# A nanobody against a bacterial DUF3892 domain-containing protein

The target, a DUF3892 domain-containing protein: MLTQRKERKKMSSKAIAIRLNSGCTSPKTCNDISEIKIKEGSSSSWKTKAKVYDMVKASPGSIEVDRYPYPDLVPVLSKNNEKYVRSEPNDTEHDNLLKLPQE

The starting nanobody, numbered sequentially along its chain: QVQLQESGGGLVQAGGSLRLSCAASGTGFRIKTMGWYRQAPGKEREFVATIYSSGYKLYADSVKGRFTISRDNAKNTVYLQMNSLKPEDTAVYYCAVLVKLISDPSGIERYWGQGTQVTVSS

The predicted pose of the binder on its target:
Amino acid sequence: MLTQRKERKKMSSKAIAIRLNSGCTSPKTCNDISEIKIKEGSSSSWKTKAKVYDMVKASPGSIEVDRYPYPDLVPVLSKNNEKYVRSEPNDTEHDNLLKLPQE
Amino acid sequence: QVQLQESGGGLVQAGGSLRLSCAASGTGFRIKTMGWYRQAPGKEREFVATIYSSGYKLYADSVKGRFTISRDNAKNTVYLQMNSLKPEDTAVYYCAVLVKLISDPSGIERYWGQGTQVTVSS
Repeated sequence: MLTQRKERKKMSSKAIAIRLNSGCTSPKTCNDISEIKIKEGSSSSWKTKAKVYDMVKASPGSIEVDRYPYPDLVPVLSKNNEKYVRSEPNDTEHDNLLKLPQE
Repeated sequence: QVQLQESGGGLVQAGGSLRLSCAASGTGFRIKTMGWYRQAPGKEREFVATIYSSGYKLYADSVKGRFTISRDNAKNTVYLQMNSLKPEDTAVYYCAVLVKLISDPSGIERYWGQGTQVTVSS
């Protein structure tokens, strides 16, 4: 009758800061990011871009960028098969992930 | 509230095809993603495929090139076309819909369907 559907509430993790590749002072793409600070509940930690790639590949939609309009991170492979992430697709070079604070 | 209705599972021989459907209904939310996870007996639930509201599609490596996800926005329905099925694709497939609550923009929820059995015989 009304019992065939399951419901579950899940909180998203947030990307709150970035670190750039060594020697990079003017990032042009999200592949210039080396690490991302991920907040999970009340705690946060720095994770490599490859680790974040693996996390969002395994659980799409699990990590948002903590900057309006809060896009999801999506996993991307570069031409050289390097794992990284960017904001879910939009047509702008102004990716919200690149707009996060650098720490 | 979100309500999910899954369909399309069954038994098929290796090399065959199945198409899964999942329709989302209800009010008070905006859909972020729709997709599928699967769980084989004795294993953890694993990601299969998802489609973002932007239309961006993502696949697990194990199904890439064989499975195709698509969405009918008018019906709030997501489809998974599964081709070239293998015995290792045998699992319960769960529709998963991630939503953002209209009344609480920080409120993000994931809803799961009841699951549909897919059995691929050799």

Every structure and outcome here is a computational prediction, untested by experiment.

## The CDRs and the target's Pro60 region

We began with T33Y in the binder's CDR1, where threonine had no lasting contact with the target. Predicted affinity was lower. The tyrosine reached the target's Pro60 and Gly61, but binder Leu98 lost Gly61, so the ring may have displaced a neighbor.

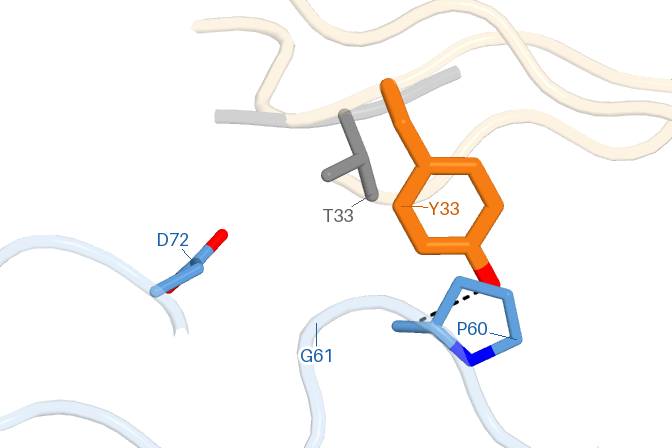
T33Y beside target Pro60, Gly61 and Asp72, with the old side chain gray, the new one orange and target residues blue. Only one of the repeated predictions is pictured each time, with dashes for its possible hydrogen bonds; some don't hold up in repeat predictions, and the text doesn't count them.

The second step combined S54D, Y59G and R110K. Ser54 had grazed the target's Glu88 and Pro89, Tyr59 its Lys57, and Arg110 its Arg8, Lys9, Ser59 and Pro60. Predicted binding was reduced. The nanobody could not be placed reliably, leaving the cause open.

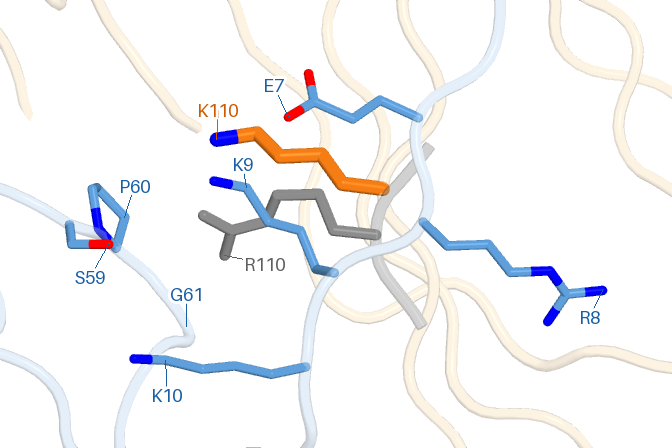
R110K with target Glu7 to Lys10 and Ser59 to Gly61.

Next came Y52R, Y56F and K100T. Tyr52 had rested against target Pro60, Asp72, Val74 and Glu88. Tyr56 had touched Val74 and Pro89 and hydrogen-bonded to the Pro75 backbone, while Lys100 skimmed Glu64 and Tyr70. This variant scored far below the working design, with no dependable binding geometry. Losing the tyrosines' contacts was one plausible cause.

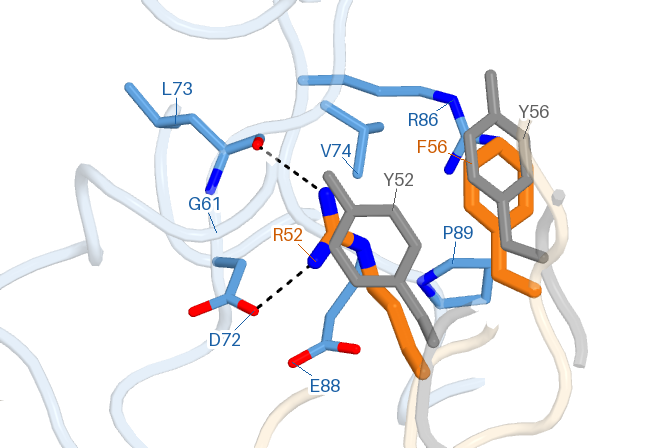
Y52R and Y56F near target Asp72, Val74 and Glu88.

We then tried T50S, S54E and L58Y in CDR2. Thr50 had touched the target's Pro60, Ser54 lay at the margin, and Leu58 met Lys57, Pro60 and Pro75. Predicted affinity was much lower. The arrangement was again too uncertain to blame any one mutation.

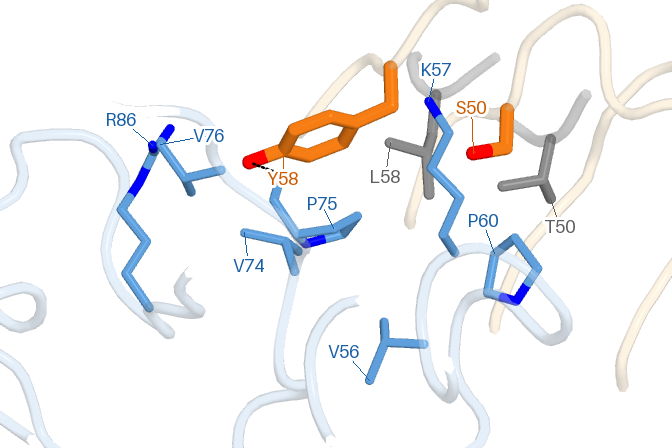
L58Y and T50S near target Lys57, Pro60 and Pro75.

Step five changed that same leucine alone, with L58D. Predicted binding was improved, and this became the working design. Asp58 gave up the prolines and formed a salt bridge with target Lys57, replacing the one from binder Asp61. Binder Tyr56 also gained target Arg86. A short acid probably suited the neighboring lysine better than a hydrophobic group did.

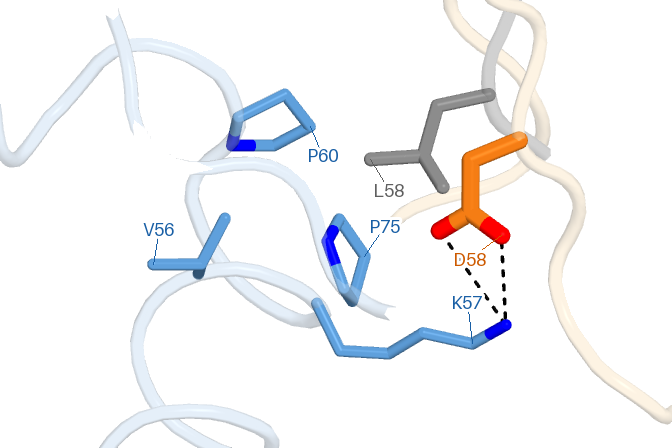
L58D with target Val56, Lys57, Pro60 and Pro75.

## The target's N-terminal stretch and the patch around Val74

In CDR3 we made L101P, I108L and E109P. Leu101 had brushed target Arg8, Ile108 had touched Ser12 and shared a backbone hydrogen bond with Lys9, and Glu109 had formed salt bridges with Lys6 and Arg8. The set was predicted to destabilize the complex. Leu108 shifted its backbone bond to Lys10, Pro101 made no stable contact, and Pro109 merely leaned on Lys6. The lost charge pairing may have been costly along such a basic stretch.

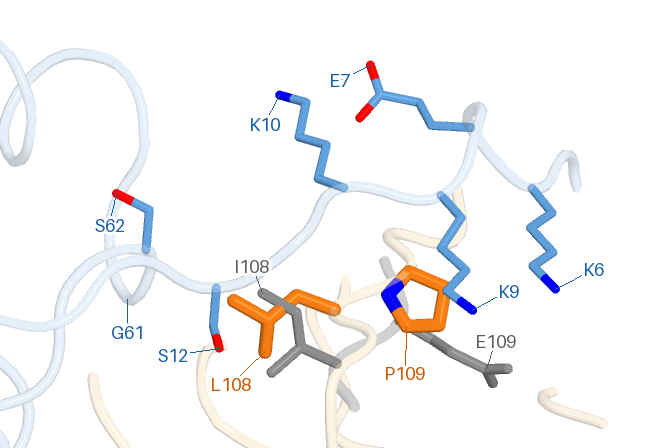
I108L and E109P near target Lys6, Lys9, Lys10 and Ser12.

Y56K replaced the tyrosine that lay against target Val74 and Arg86 and bonded to the Pro75 backbone. The mutation was predicted to be strongly deleterious. Lysine touched Val74 and Glu88 but lost the hydrogen bond. A flexible cation was probably a poor substitute for a broad ring, especially near Arg86.

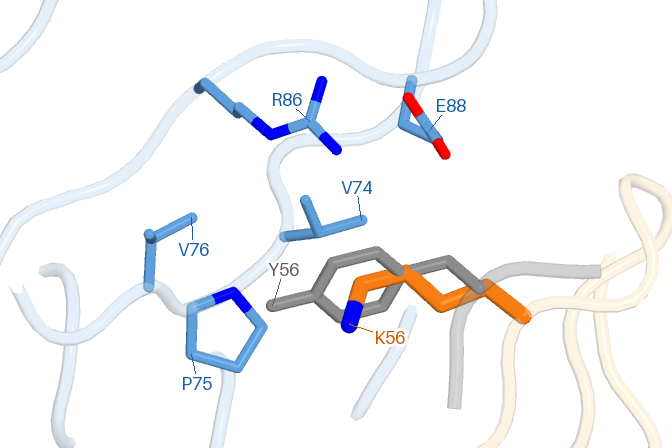
Y56K with target Val74, Pro75, Arg86 and Glu88.

Step eight brought Y52S, G107H and R110Q. Tyr52 still spanned target Pro60, Asp72, Val74 and Glu88, Gly107 grazed Lys9, and Arg110 hydrogen-bonded to Ser59 and, backbone to backbone, Glu7. Predicted binding was sharply reduced, and no trustworthy complex emerged. Losing the ring was a reasonable suspect, though it was not isolated here.

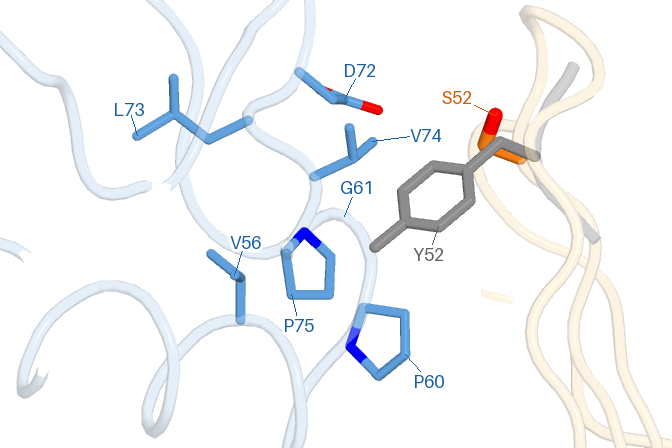
Y52S near target Pro60, Asp72, Val74 and Pro75.

## Charge pairs and aromatic contacts

D58G, D104F and Y111F followed. Asp58 had paired with the target's Lys57 and Asp104 with its Arg8, while Tyr111 touched Lys6. The trio scored below the working design. Phe111 kept Lys6 and added Gln4, but Gly58 and Phe104 held no persistent contacts. Removing the acids probably hurt, even though binder Asp61 recovered its bridge to Lys57.

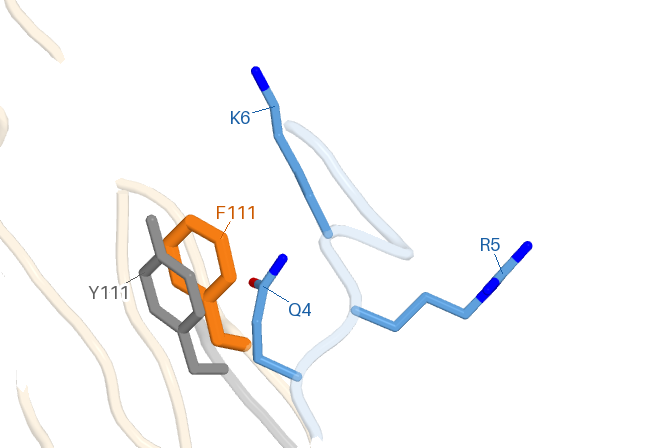
Y111F beside target Gln4, Arg5 and Lys6.

With D58E, we lengthened the acid facing target Lys57 by one carbon. Predicted affinity was lower. Glutamate kept the salt bridge and reached Pro75, while binder Tyr56 lost Arg86. Length apparently mattered as well as charge, although the contacts did not clearly show why.

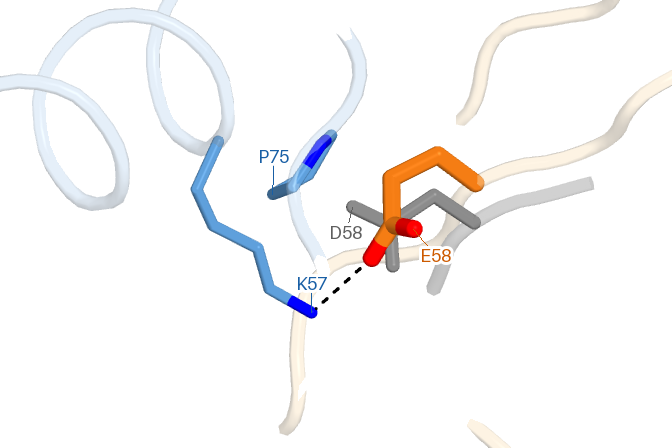
D58E with target Lys57 and Pro75.

Then Y52L, on its own, replaced the ring set among target Pro60, Asp72, Val74 and Glu88. It was predicted to destabilize the complex greatly. Leucine retained only Asp72, and binder Tyr56 lost its hydrogen bond to Pro75. This suggested that the ring both covered the patch and helped position the rest of CDR2.

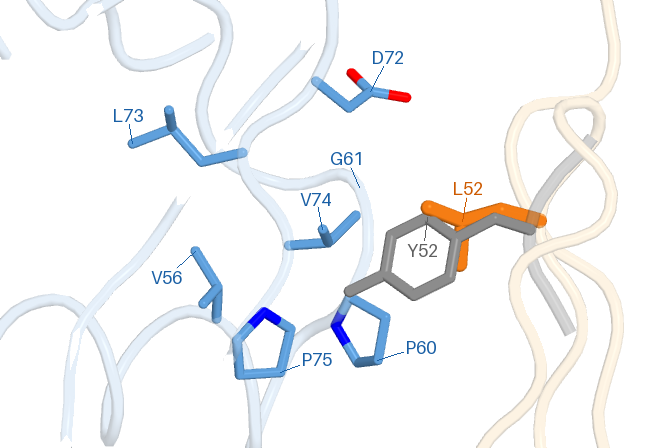
Y52L near target Pro60, Asp72, Val74 and Pro75.

D104E extended the CDR3 acid that paired with target Arg8. Predicted binding was essentially unchanged, so we kept aspartate. Glutamate bridged to Lys9 instead, apparently trading one basic partner for an equivalent one.

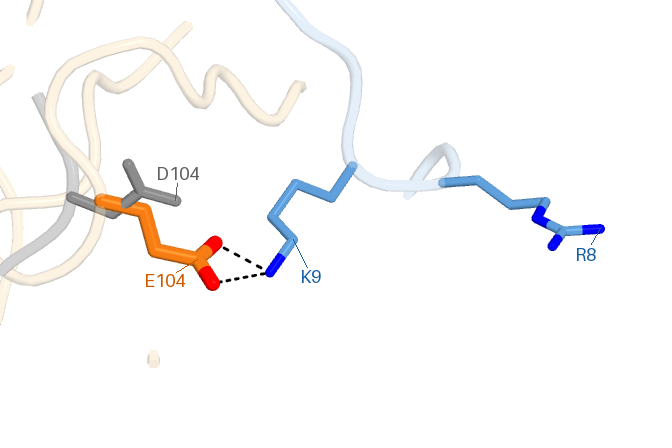
D104E with target Arg8 and Lys9.

## CDR3 along the target's Glu7 to Lys14

Step thirteen joined G107V, I108L and R110L. Gly107 had only a glancing contact with target Lys9, Ile108 had met Ser12 and the Lys9 backbone, and Arg110 had bonded to Ser59 and the Glu7 backbone. Predicted affinity was higher, and all three entered the working design.

Val107 remained peripheral, Leu108 kept Ser12 but lost the Lys9 bond, and Leu110 kept only the Glu7 bond. Both binder Tyr52 and Tyr56 now lay against Pro75. Removing a positive charge near the basic stretch may have helped, but no mutation could be credited individually.

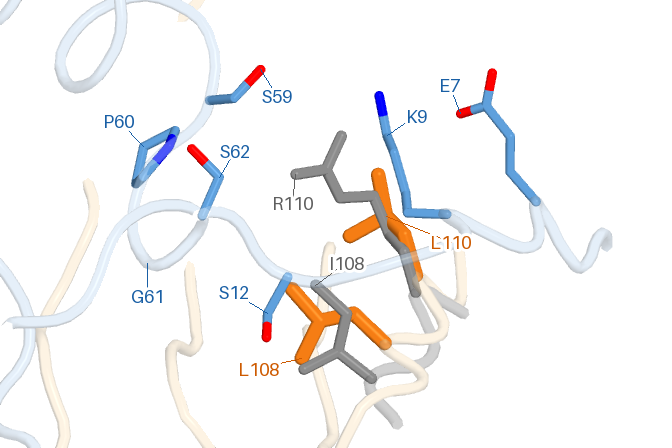
I108L and R110L near target Glu7, Lys9, Ser12 and Ser59.

From there we made V107T, L108Y and Y111R, at residues that had grazed target Lys9, touched Ser12 and rested on Lys6, respectively. The combination was predicted to be deleterious. Thr107 reached Lys10 and Met11, and Tyr108 spread from Lys10 to Ser12 and over to Ser59 and Ser62. However, Arg111 found no steady partner, and both Tyr52 and Tyr56 lost their packing against Pro75. Those losses perhaps outweighed the added contacts.

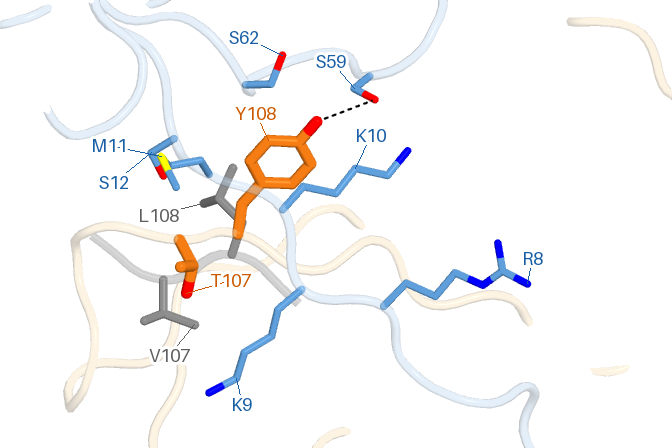
L108Y and V107T near target Lys10, Met11, Ser12 and Ser59.

S106D altered a serine whose backbone was hydrogen-bonded to that of target Ser12. The change was predicted to be neutral and was not retained. Aspartate preserved the bond, touched Met11 and added a salt bridge to Lys14. Such a bridge may barely repay the cost of stripping water from its charges.

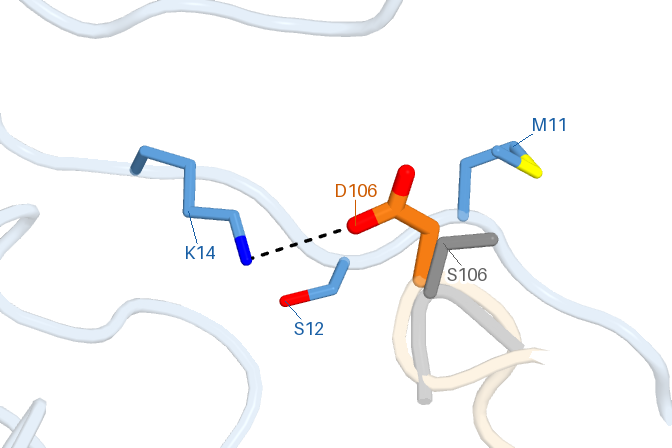
S106D with target Met11, Ser12 and Lys14.

## Around the target's Pro60

Y52F removed the hydroxyl from the ring that now contacted target Pro60, Asp72, Val74 and Pro75. It scored about level with the working design, which kept tyrosine. Phenylalanine held both prolines and Val74, exchanging Asp72 for Val56. Taken with the leucine result, this pointed to the ring as the important feature.

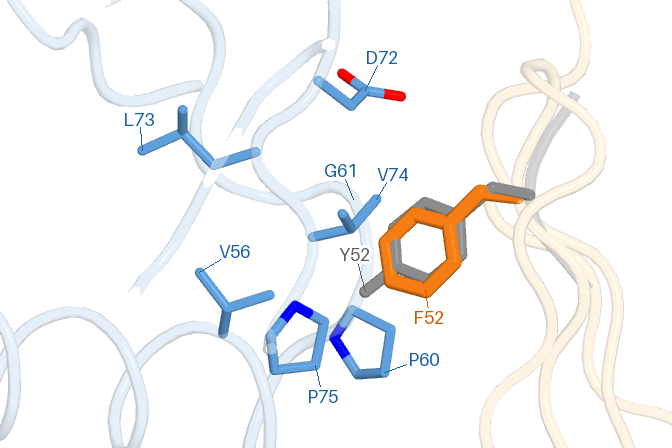
Y52F near target Val56, Pro60, Val74 and Pro75.

We also revisited T33Y, with the threonine now resting against target Pro60. Predicted affinity was far lower. Tyrosine still touched Pro60, but binder Ser106 lost its backbone bond to Ser12. As in the first step, the extra bulk seemed to disturb CDR3, though the contacts only partly explained so large a drop.

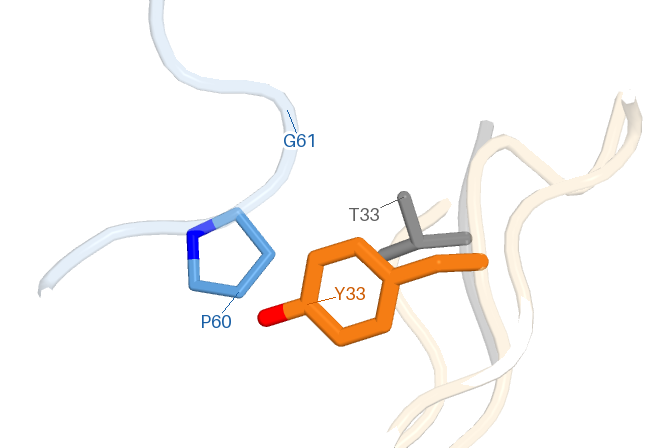
T33Y beside target Pro60 and Gly61.

## What this target wants from a binder

The best design carried L58D, G107V, I108L and R110L. It scored far above the starting nanobody in predicted binding, and its interface was modelled with confidence.

Its sequence: QVQLQESGGGLVQAGGSLRLSCAASGTGFRIKTMGWYRQAPGKEREFVATIYSSGYKDYADSVKGRFTISRDNAKNTVYLQMNSLKPEDTAVYYCAVLVKLISDPSVLELYWGQGTQVTVSS

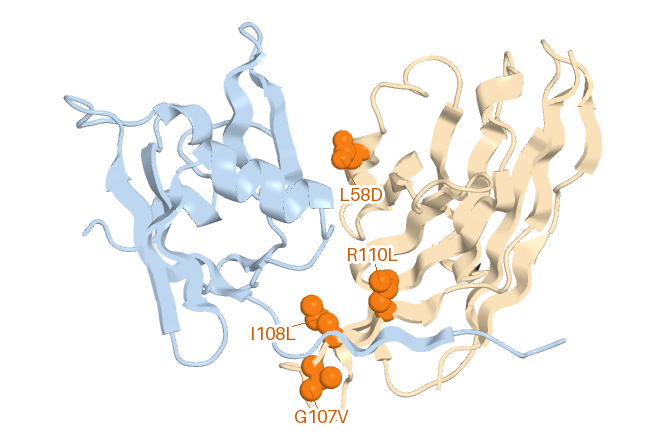
The final complex, with the target pale blue, the binder pale orange and side chains that differ from the start as orange spheres.

The predictions favored two aromatic residues in CDR2 against the target's Pro60, Val74 and Pro75 patch: tyrosine or phenylalanine at binder position 52, and tyrosine at 56. They preferred aspartate at 58, facing target Lys57, and a small threonine at 33 over tyrosine. Binder Lys32, never varied, paired with target Glu64 and Asp72.

Along the target's N-terminal stretch, the favored binder made backbone hydrogen bonds through Ser106, Leu110 and Trp112, with Val107, Leu108 and Leu110 supported only as a group. Either acid served at 104, and variants that removed Asp104 or Glu109, among other changes, fared worse.

The predictions argued against losing the ring at 52, placing lysine at 56, lengthening the acid at 58 or crowding position 33. Extra contacts alone did not ensure better predicted binding, particularly when existing ones were lost in exchange.